The target was a putative bacterial toxin-antitoxin system toxin component of the PIN family.

Target sequence: MSDSKRFVIDSNLLISRLLLPDSASARAVRCALACGTLLFSKESLTELGQVLQRPKFDRYLTLPERRHFLLLLHRIGQEVVITRRVQACRDPKDDMILEVALNGQAHAIITGDKDLLVLHPYLGVPILTAAQFLETYGSDAAL

Starting minibinder sequence: MTQEEIMNVLLDGLESIHPKEAERDLKAFLRAKTPEERETARLWAQKFAANSNRYIAGHGRAVIGYVDEAEQ

Co-folded model of the target and the binder:
Amino acid sequence: MSDSKRFVIDSNLLISRLLLPDSASARAVRCALACGTLLFSKESLTELGQVLQRPKFDRYLTLPERRHFLLLLHRIGQEVVITRRVQACRDPKDDMILEVALNGQAHAIITGDKDLLVLHPYLGVPILTAAQFLETYGSDAAL
Amino acid sequence: MTQEEIMNVLLDGLESIHPKEAERDLKAFLRAKTPEERETARLWAQKFAANSNRYIAGHGRAVIGYVDEAEQ
């Protein structure tokens, strides 16, 4: 009897929450936390760590800040054990996102990746942009 | 402040990568709010406390305590 919604959010949107607090991506992350929890796998959290190491973030975040962000996401999210694998995308990191959603029974995937968005709905799981997510779940995140 | 703006401040505290600073700032924030705004913060905190994630729920309970302290 879980009252919380469950969401998968791609790495770039999660990072946007930290770096661009007024963005649609940041608002989507806040909405997700107001009405649910974030899902990840060991693999998807490792991928986030790799994305954070890209040079474009060096001017915005120190290494300790990046490490803390990963630890925070590990604590506030829910780890999903991957038992069902998929091969729906050319890029394995996109399959990773789908696997978290299926194995974790996600209510939605939030992403800006057009390669994922075109698969909507994937085996019953909606795949939404930040704007679509806010339109769909904004009332669930309200008092 | 609007209900959404109060929620955003509370979530900024949860999501902060500087947790000691966030706790201090959130306590100061709540001390500075009106009784109506503090009640809004309490309602959000109760919603967080009902979250299935233990860290989010713990944050909700902590904020309820900060609201109680600010109303003394």

All structures and binding effects described here were predicted by computation, and none was measured.

## Round 1: E15S/T40S/K47L

The binder was altered by E15S/T40S/K47L, and its predicted grip was greatly loosened. In the starting design, the first incumbent, binder E15 had formed a salt bridge with target R17 and rested against target L33. Binder K47 had hydrogen-bonded to the backbone of target D140, while binder T40 only grazed target L143. The variant could not be placed reliably. Serine's short reach and leucine's lack of a side-chain donor were both plausible causes.

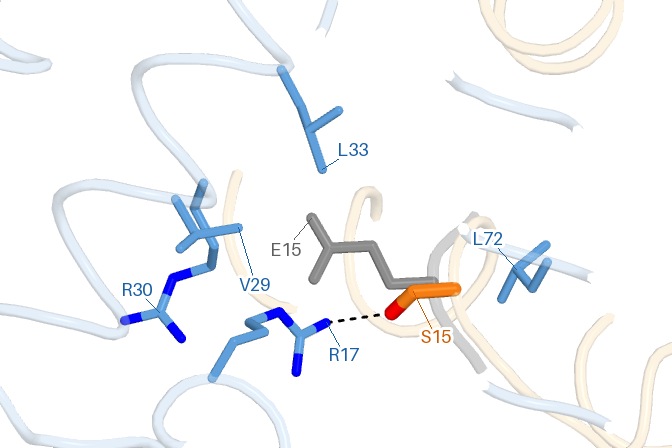
Binder E15S near target R17 and L33, with the old side chain gray, the new one orange and target residues blue. Dashes in these pictures mark polar contacts in a single prediction; a bond that most other predictions lack is treated as absent in the text.

## Round 2: E4H/W44F

Consider E4H/W44F, which tended to worsen modelled binding. Binder W44, on helix 3, had covered A141, A142 and L143 at the target's C terminus, whereas the smaller phenylalanine reached only L143. Binder position 4 lost its faint contact with target R27, and binder N51 and S52 lost their hydrogen bonds to the target. Gains elsewhere, including a salt bridge from binder D12 to target R30, apparently did not compensate.

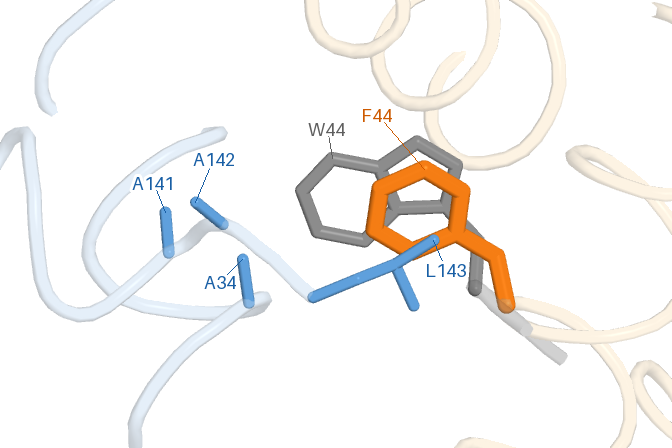
Binder W44F beside target A141, A142 and L143.

## Round 3: N8D/P19A/W44V

The takeaway for N8D/P19A/W44V was that predicted binding deteriorated sharply. Binder N8 had hydrogen-bonded to target R30, and binder P19 had brushed target H68. No dependable complex emerged. Valine may have been too small to replace tryptophan against the target's tail, although its effect was not isolated.

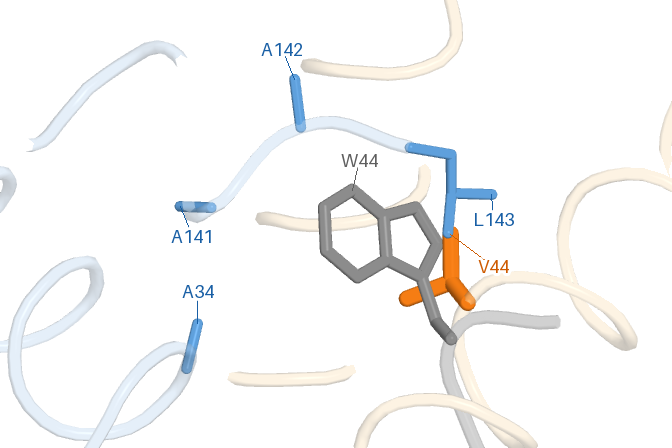
Binder W44V with target A34, A141, A142 and L143.

## Round 4: E15Q/K47Y/N51S

Against the incumbent, E15Q/K47Y/N51S was predicted to lose heavily on binding. Glutamine removed the charge facing target R17 while remaining polar, tyrosine put a rigid ring in place of the flexible lysine, and serine shortened the side chain that had bonded to the backbone of target G36. With the variant's placement uncertain, these effects could not be separated.

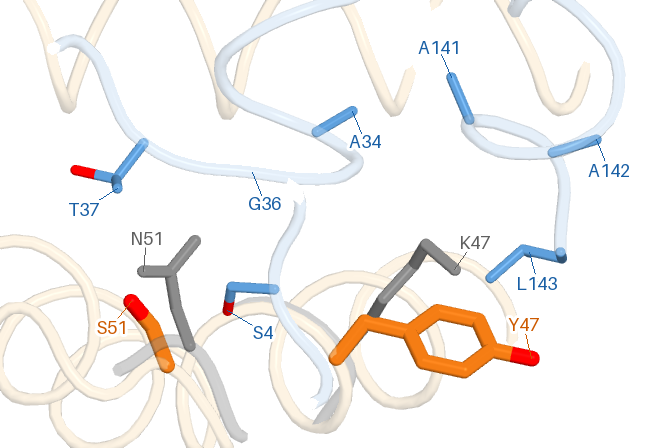
Binder K47Y/N51S, overlaid on the earlier pose, near target G36 and A141.

## Round 5: L11K/E15N/N51Q

With L11K/E15N/N51Q, computed binding went down steeply, and no trustworthy pose remained. Binder L11 had lain against target R30, so a lysine there may have brought like charges together. Asparagine at binder position 15 also gave up both charge and length, while glutamine lengthened the amide that had reached target G36.

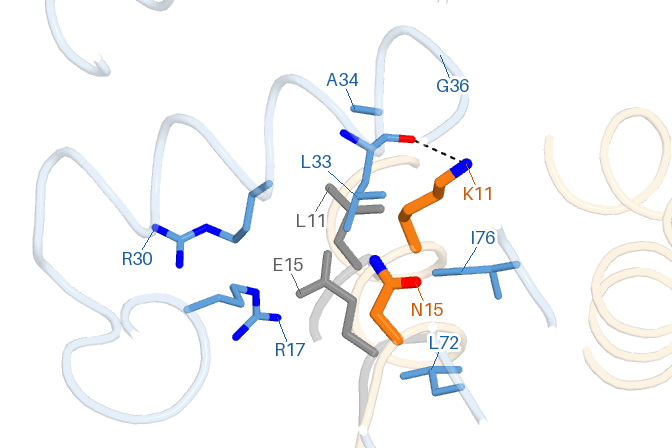
Binder L11K/E15N facing target R17, R30 and L33.

## Round 6: P19R/W44M

The binder was altered by P19R/W44M, which loosened its expected grip severely. The binding geometry was left unresolved. Arginine replaced a compact, rigid proline near target H68, and methionine removed the broad ring that had supported the target's last residues. Either change could have been responsible.

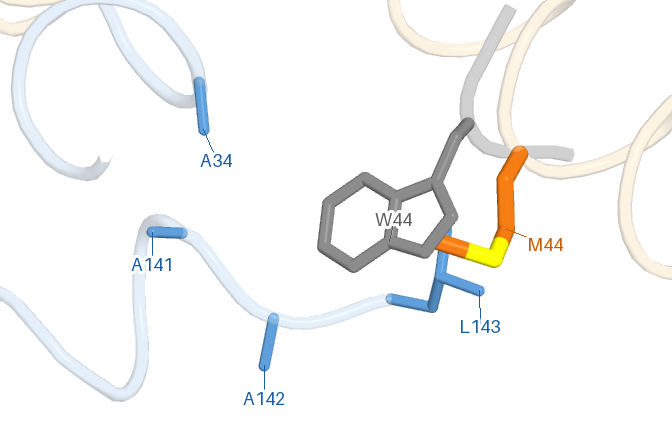
Binder W44M, superimposed on the earlier pose, beside target A141, A142 and L143.

## Round 7: L14F/E15D

Consider L14F/E15D, which worsened predicted binding greatly and gave no credible complex. Binder L14 had made only glancing contact with target L72 and I76, and phenylalanine added bulk there. Aspartate kept the charge of binder E15 but was a methylene shorter, so it may have reached target R17 and L33 poorly.

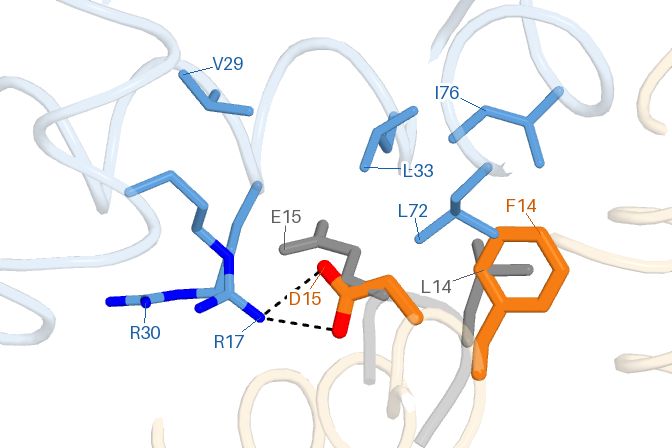
Binder L14F/E15D among target R17, L33, L72 and I76.

## Round 8: M7I/K47E/Y55T

For M7I/K47E/Y55T, the result was a large deterioration in modelled binding. Binder M7 had lightly met target A34 and A141, and binder Y55 had leaned on target R75. Threonine removed that ring, while glutamate at binder position 47 put a negative charge near target D140. Both were plausible liabilities, but there was no reliable structure in which to check them.

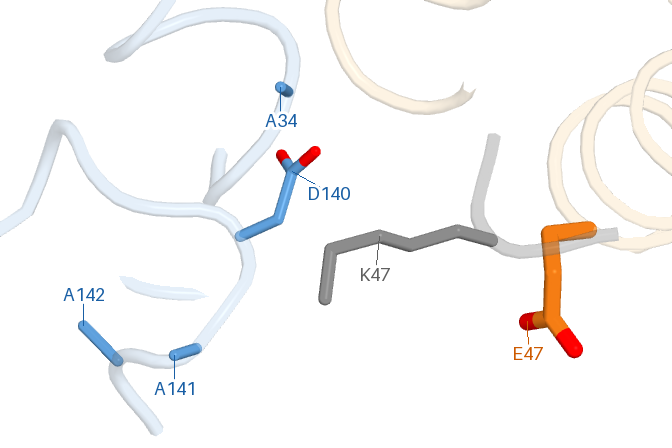
Binder K47E near target D140, A141 and A142.

## Round 9: I17Y/W44Y

Against the incumbent, I17Y/W44Y likely won on predicted binding, and both substitutions were carried forward. Binder Y17 kept isoleucine's contacts with target E65 and H68 but lost target F69. Binder Y44 retained only target L143. Elsewhere, binder F48 settled against target A34, and binder E15 kept its salt bridge to target R17 but no longer packed against it. The contacts did not readily explain the gain, and neither tyrosine could be credited alone.

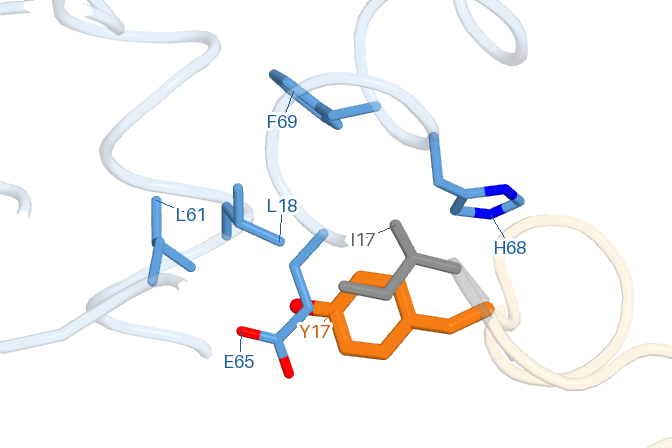
Binder I17Y alongside target E65, H68 and F69.

## Round 10: N8D/E15M/R54S

With N8D/E15M/R54S, computed binding stayed about level, so the incumbent was retained. Binder D8 exchanged a hydrogen bond to target R30 for a salt bridge. Binder M15 gave up the salt bridge to target R17 but lay against target R17, L33 and L72. Binder position 54 made no lasting contact in either form. Nonpolar packing may have made up for the lost charge pair, though the new bridge could also have done so.

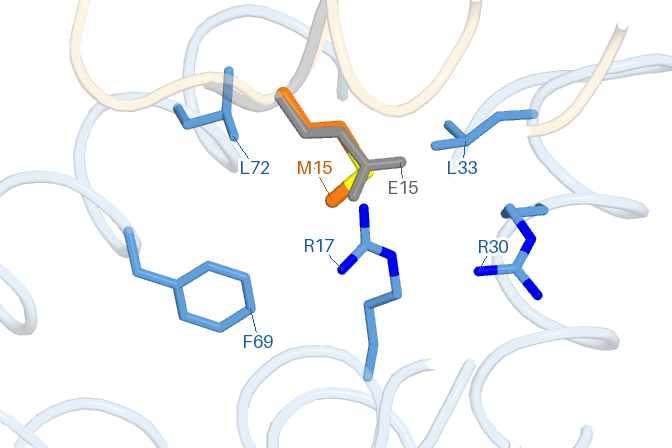
Binder E15M amid target R17, L33 and L72.

## Round 11: N53R/Y55F

The binder was altered by N53R/Y55F, and its modelled hold became far weaker, with no well-defined pose. Binder N53 had hydrogen-bonded to the backbone of target R75, I76 and G77, at the end of a helix. A short amide suits such a site, and arginine was probably too long to reproduce the geometry. Loss of the hydroxyl from binder Y55, beside target R75 and I76, may also have mattered.

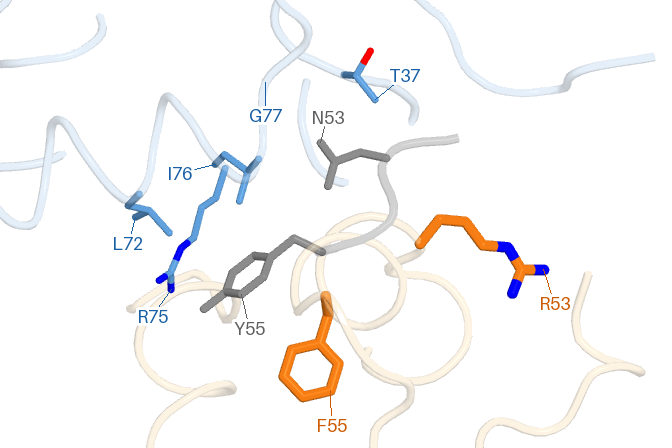
Binder N53R/Y55F, placed on the earlier pose, near target R75, I76 and G77.

## Round 12: K47V/Y55V

Consider K47V/Y55V, which made predicted binding much worse. Binder K47 had reached target D140 and A141, and binder Y55 had covered target R75 and I76. The variant found no convincing position, perhaps because a short, branched valine could span neither gap.

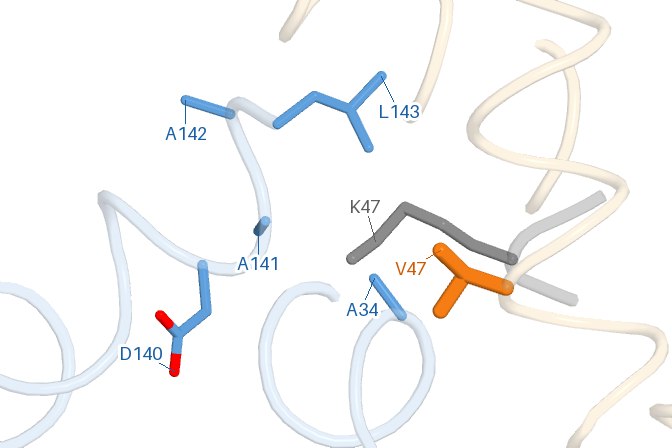
Binder K47V beside target D140 and A141.

## Round 13: E4L/Y44W/K47I

The takeaway for E4L/Y44W/K47I was a steep deterioration in expected binding, leaving the complex uncertain. Leucine could not keep the incumbent's salt bridge from binder E4 to target R27, nor isoleucine the hydrogen bond to target D140. Tryptophan had been compatible with a defined interface in the starting design, so its return seemed unlikely to be the whole cause.

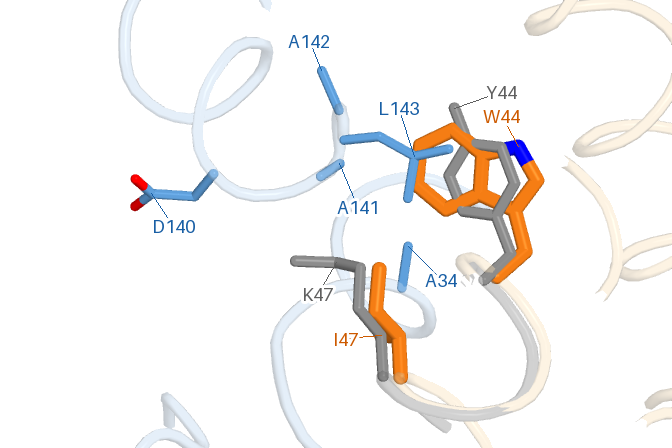
Binder Y44W/K47I, overlaid on the earlier pose, with target D140, A141 and L143.

## Round 14: Q3D/D12N

Against the incumbent, Q3D/D12N likely lost on computed binding. Binder position 3 skimmed target L143 both before and after. Binder D12, however, had formed a salt bridge with target R17, which asparagine scarcely contacted. Because aspartate and asparagine are nearly the same size, the missing charge was the likelier explanation.

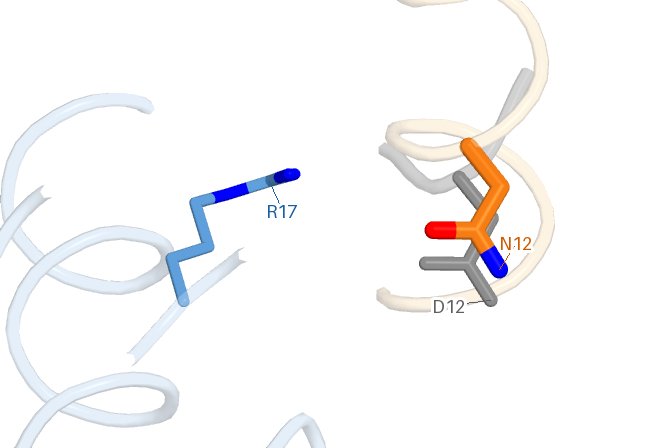
Binder D12N opposite target R17.

## Round 15: L14W/E15L

With L14W/E15L, predicted binding went down. Binder W14 pressed against target I76, and binder D12 gained a salt bridge to target R30. Binder L15 kept contact with target L72 but lost the bridge to target R17, without the packing on target R17 and L33 that methionine had supplied. Hydrophobicity alone may have been insufficient, although the bulky tryptophan could also have carried a cost.

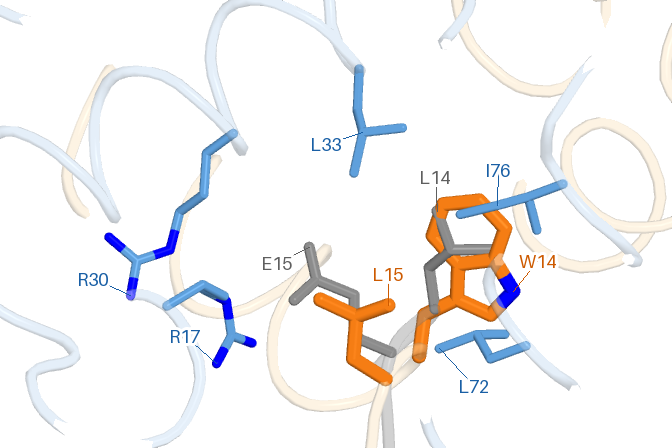
Binder L14W/E15L near target R17, L72 and I76.

## Round 16: D12E/Y44T

The binder was altered by D12E/Y44T, and its computed grip slackened greatly. No secure pose was obtained. Glutamate preserved the charge that had paired with target R17 but extended it farther, while threonine removed the ring resting on target L143. As in rounds 3 and 6, a nonaromatic residue at binder position 44 accompanied a large loss.

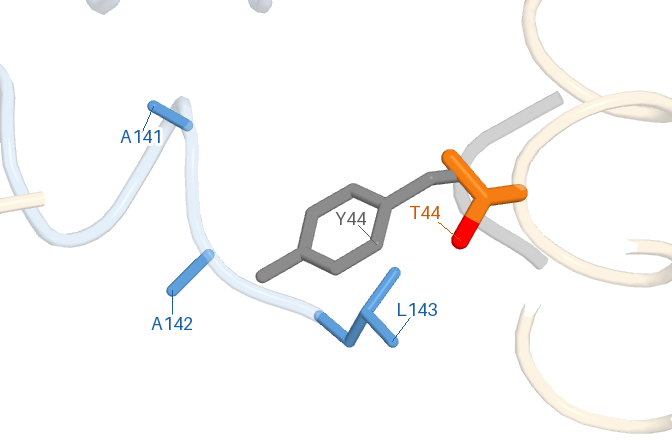
Binder Y44T, superimposed on the earlier pose, beside target A141, A142 and L143.

## Round 17: Y44F/A50L/I56M

Consider Y44F/A50L/I56M, which tended to worsen modelled binding. Binder F44 still met target L143, while binder L50 lost alanine's marginal contact with target S4. Binder I56 had sat against target I76, but methionine only brushed target L33 and I76. That looser fit offered one explanation, without excluding a role for the tyrosine hydroxyl.

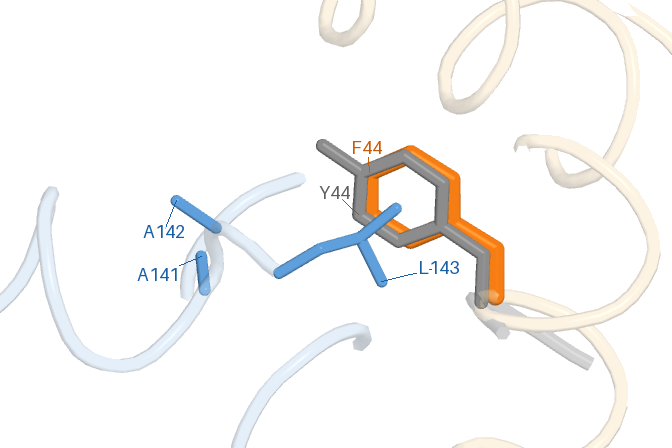
Binder Y44F with target A141, A142 and L143.

## Round 18: E15M/Y17I/K33S

For E15M/Y17I/K33S, the result was improved predicted binding, and the variant became the incumbent. Binder M15 traded the salt bridge with target R17 for packing across target R17, L33, L72 and I76, a largely nonpolar patch suited to a flexible, hydrophobic chain. The restored binder I17 kept target E65 and H68 and added target L18 and F69. Binder position 33 had no persistent contact before or after.

Elsewhere, binder M7 settled onto target A34 and A141, and binder D12 gained a bridge to target R30. Binder E4 released target R27, and binder K47 left target D140 and A141. Broader nonpolar packing plausibly outweighed these losses, although no substitution was tested alone.

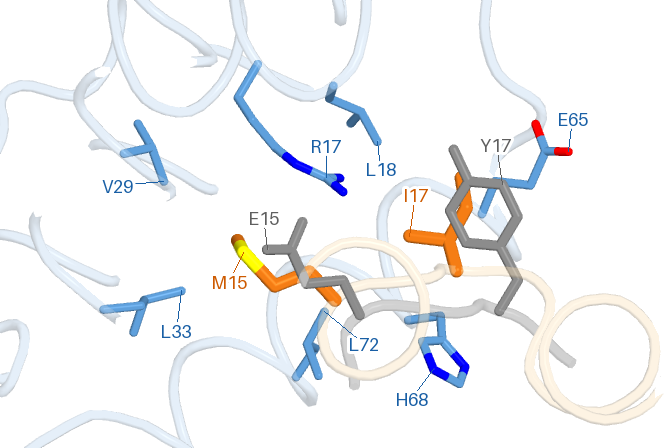
Binder E15M/Y17I among target R17, L18, L33, H68 and L72.

## Round 19: M7V/L14M/Y55Q

Against the new incumbent, M7V/L14M/Y55Q was predicted to lose by a wide margin. Binder V7 no longer reached target A34 and A141, and binder M14 remained peripheral. Binder Q55 still lay against target R75, and binder Y44 gained a hydrogen bond to the backbone of target L143. The lost methionine packing was the most visible defect, but glutamine may also have been a poorer partner for arginine than an aromatic ring.

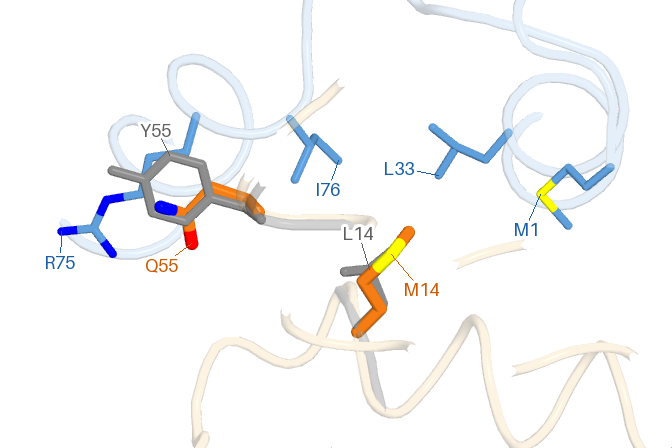
Binder L14M/Y55Q near target L33, R75 and I76.

## The resulting design

The best design came from round 18 and was predicted to bind far better than the start. It carried E15M/K33S/W44Y, position 17 having returned to isoleucine.

Final sequence: MTQEEIMNVLLDGLMSIHPKEAERDLKAFLRASTPEERETARLYAQKFAANSNRYIAGHGRAVIGYVDEAEQ

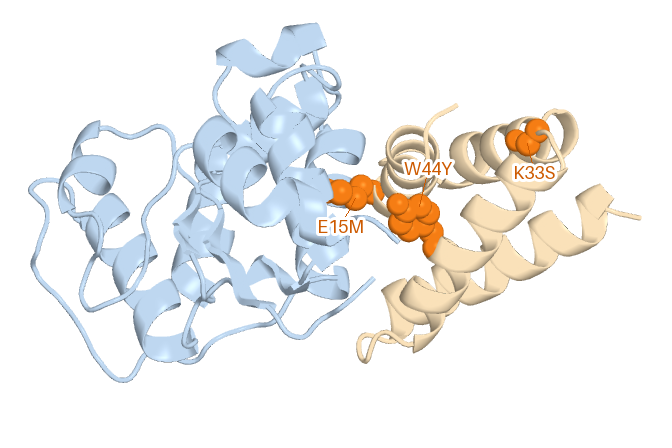
The final complex, with the target pale blue, the binder pale orange and side chains that differ from the start shown as orange spheres.

The predictions favored nonpolar packing bordered by specific polar contacts, although every preference was inferred from combined substitutions. On helix 1 and the following loop, they favored a long, flexible binder M15 against target R17, L33, L72 and I76, a hydrophobic binder I17 against target L18 and F69, and binder M7 reaching target A34 and A141. An acidic binder D12 paired with target R17 and R30, with binder N8 and L11 also resting on the latter.

Farther along the binder, they favored the small amide of N53 at the backbone of target R75 and I76, supported by the binder's aromatic Y55 and branched I56. Binder L43, Y44 and K47 gathered around target L143, with the lysine also reaching target M1.

The changes to avoid in the binder were small or neutral polar residues at position 15, nonaromatic residues at 44, and replacement of M7, D12, K47, N53, Y55 or I56. Each appeared only in variants with weaker predicted binding.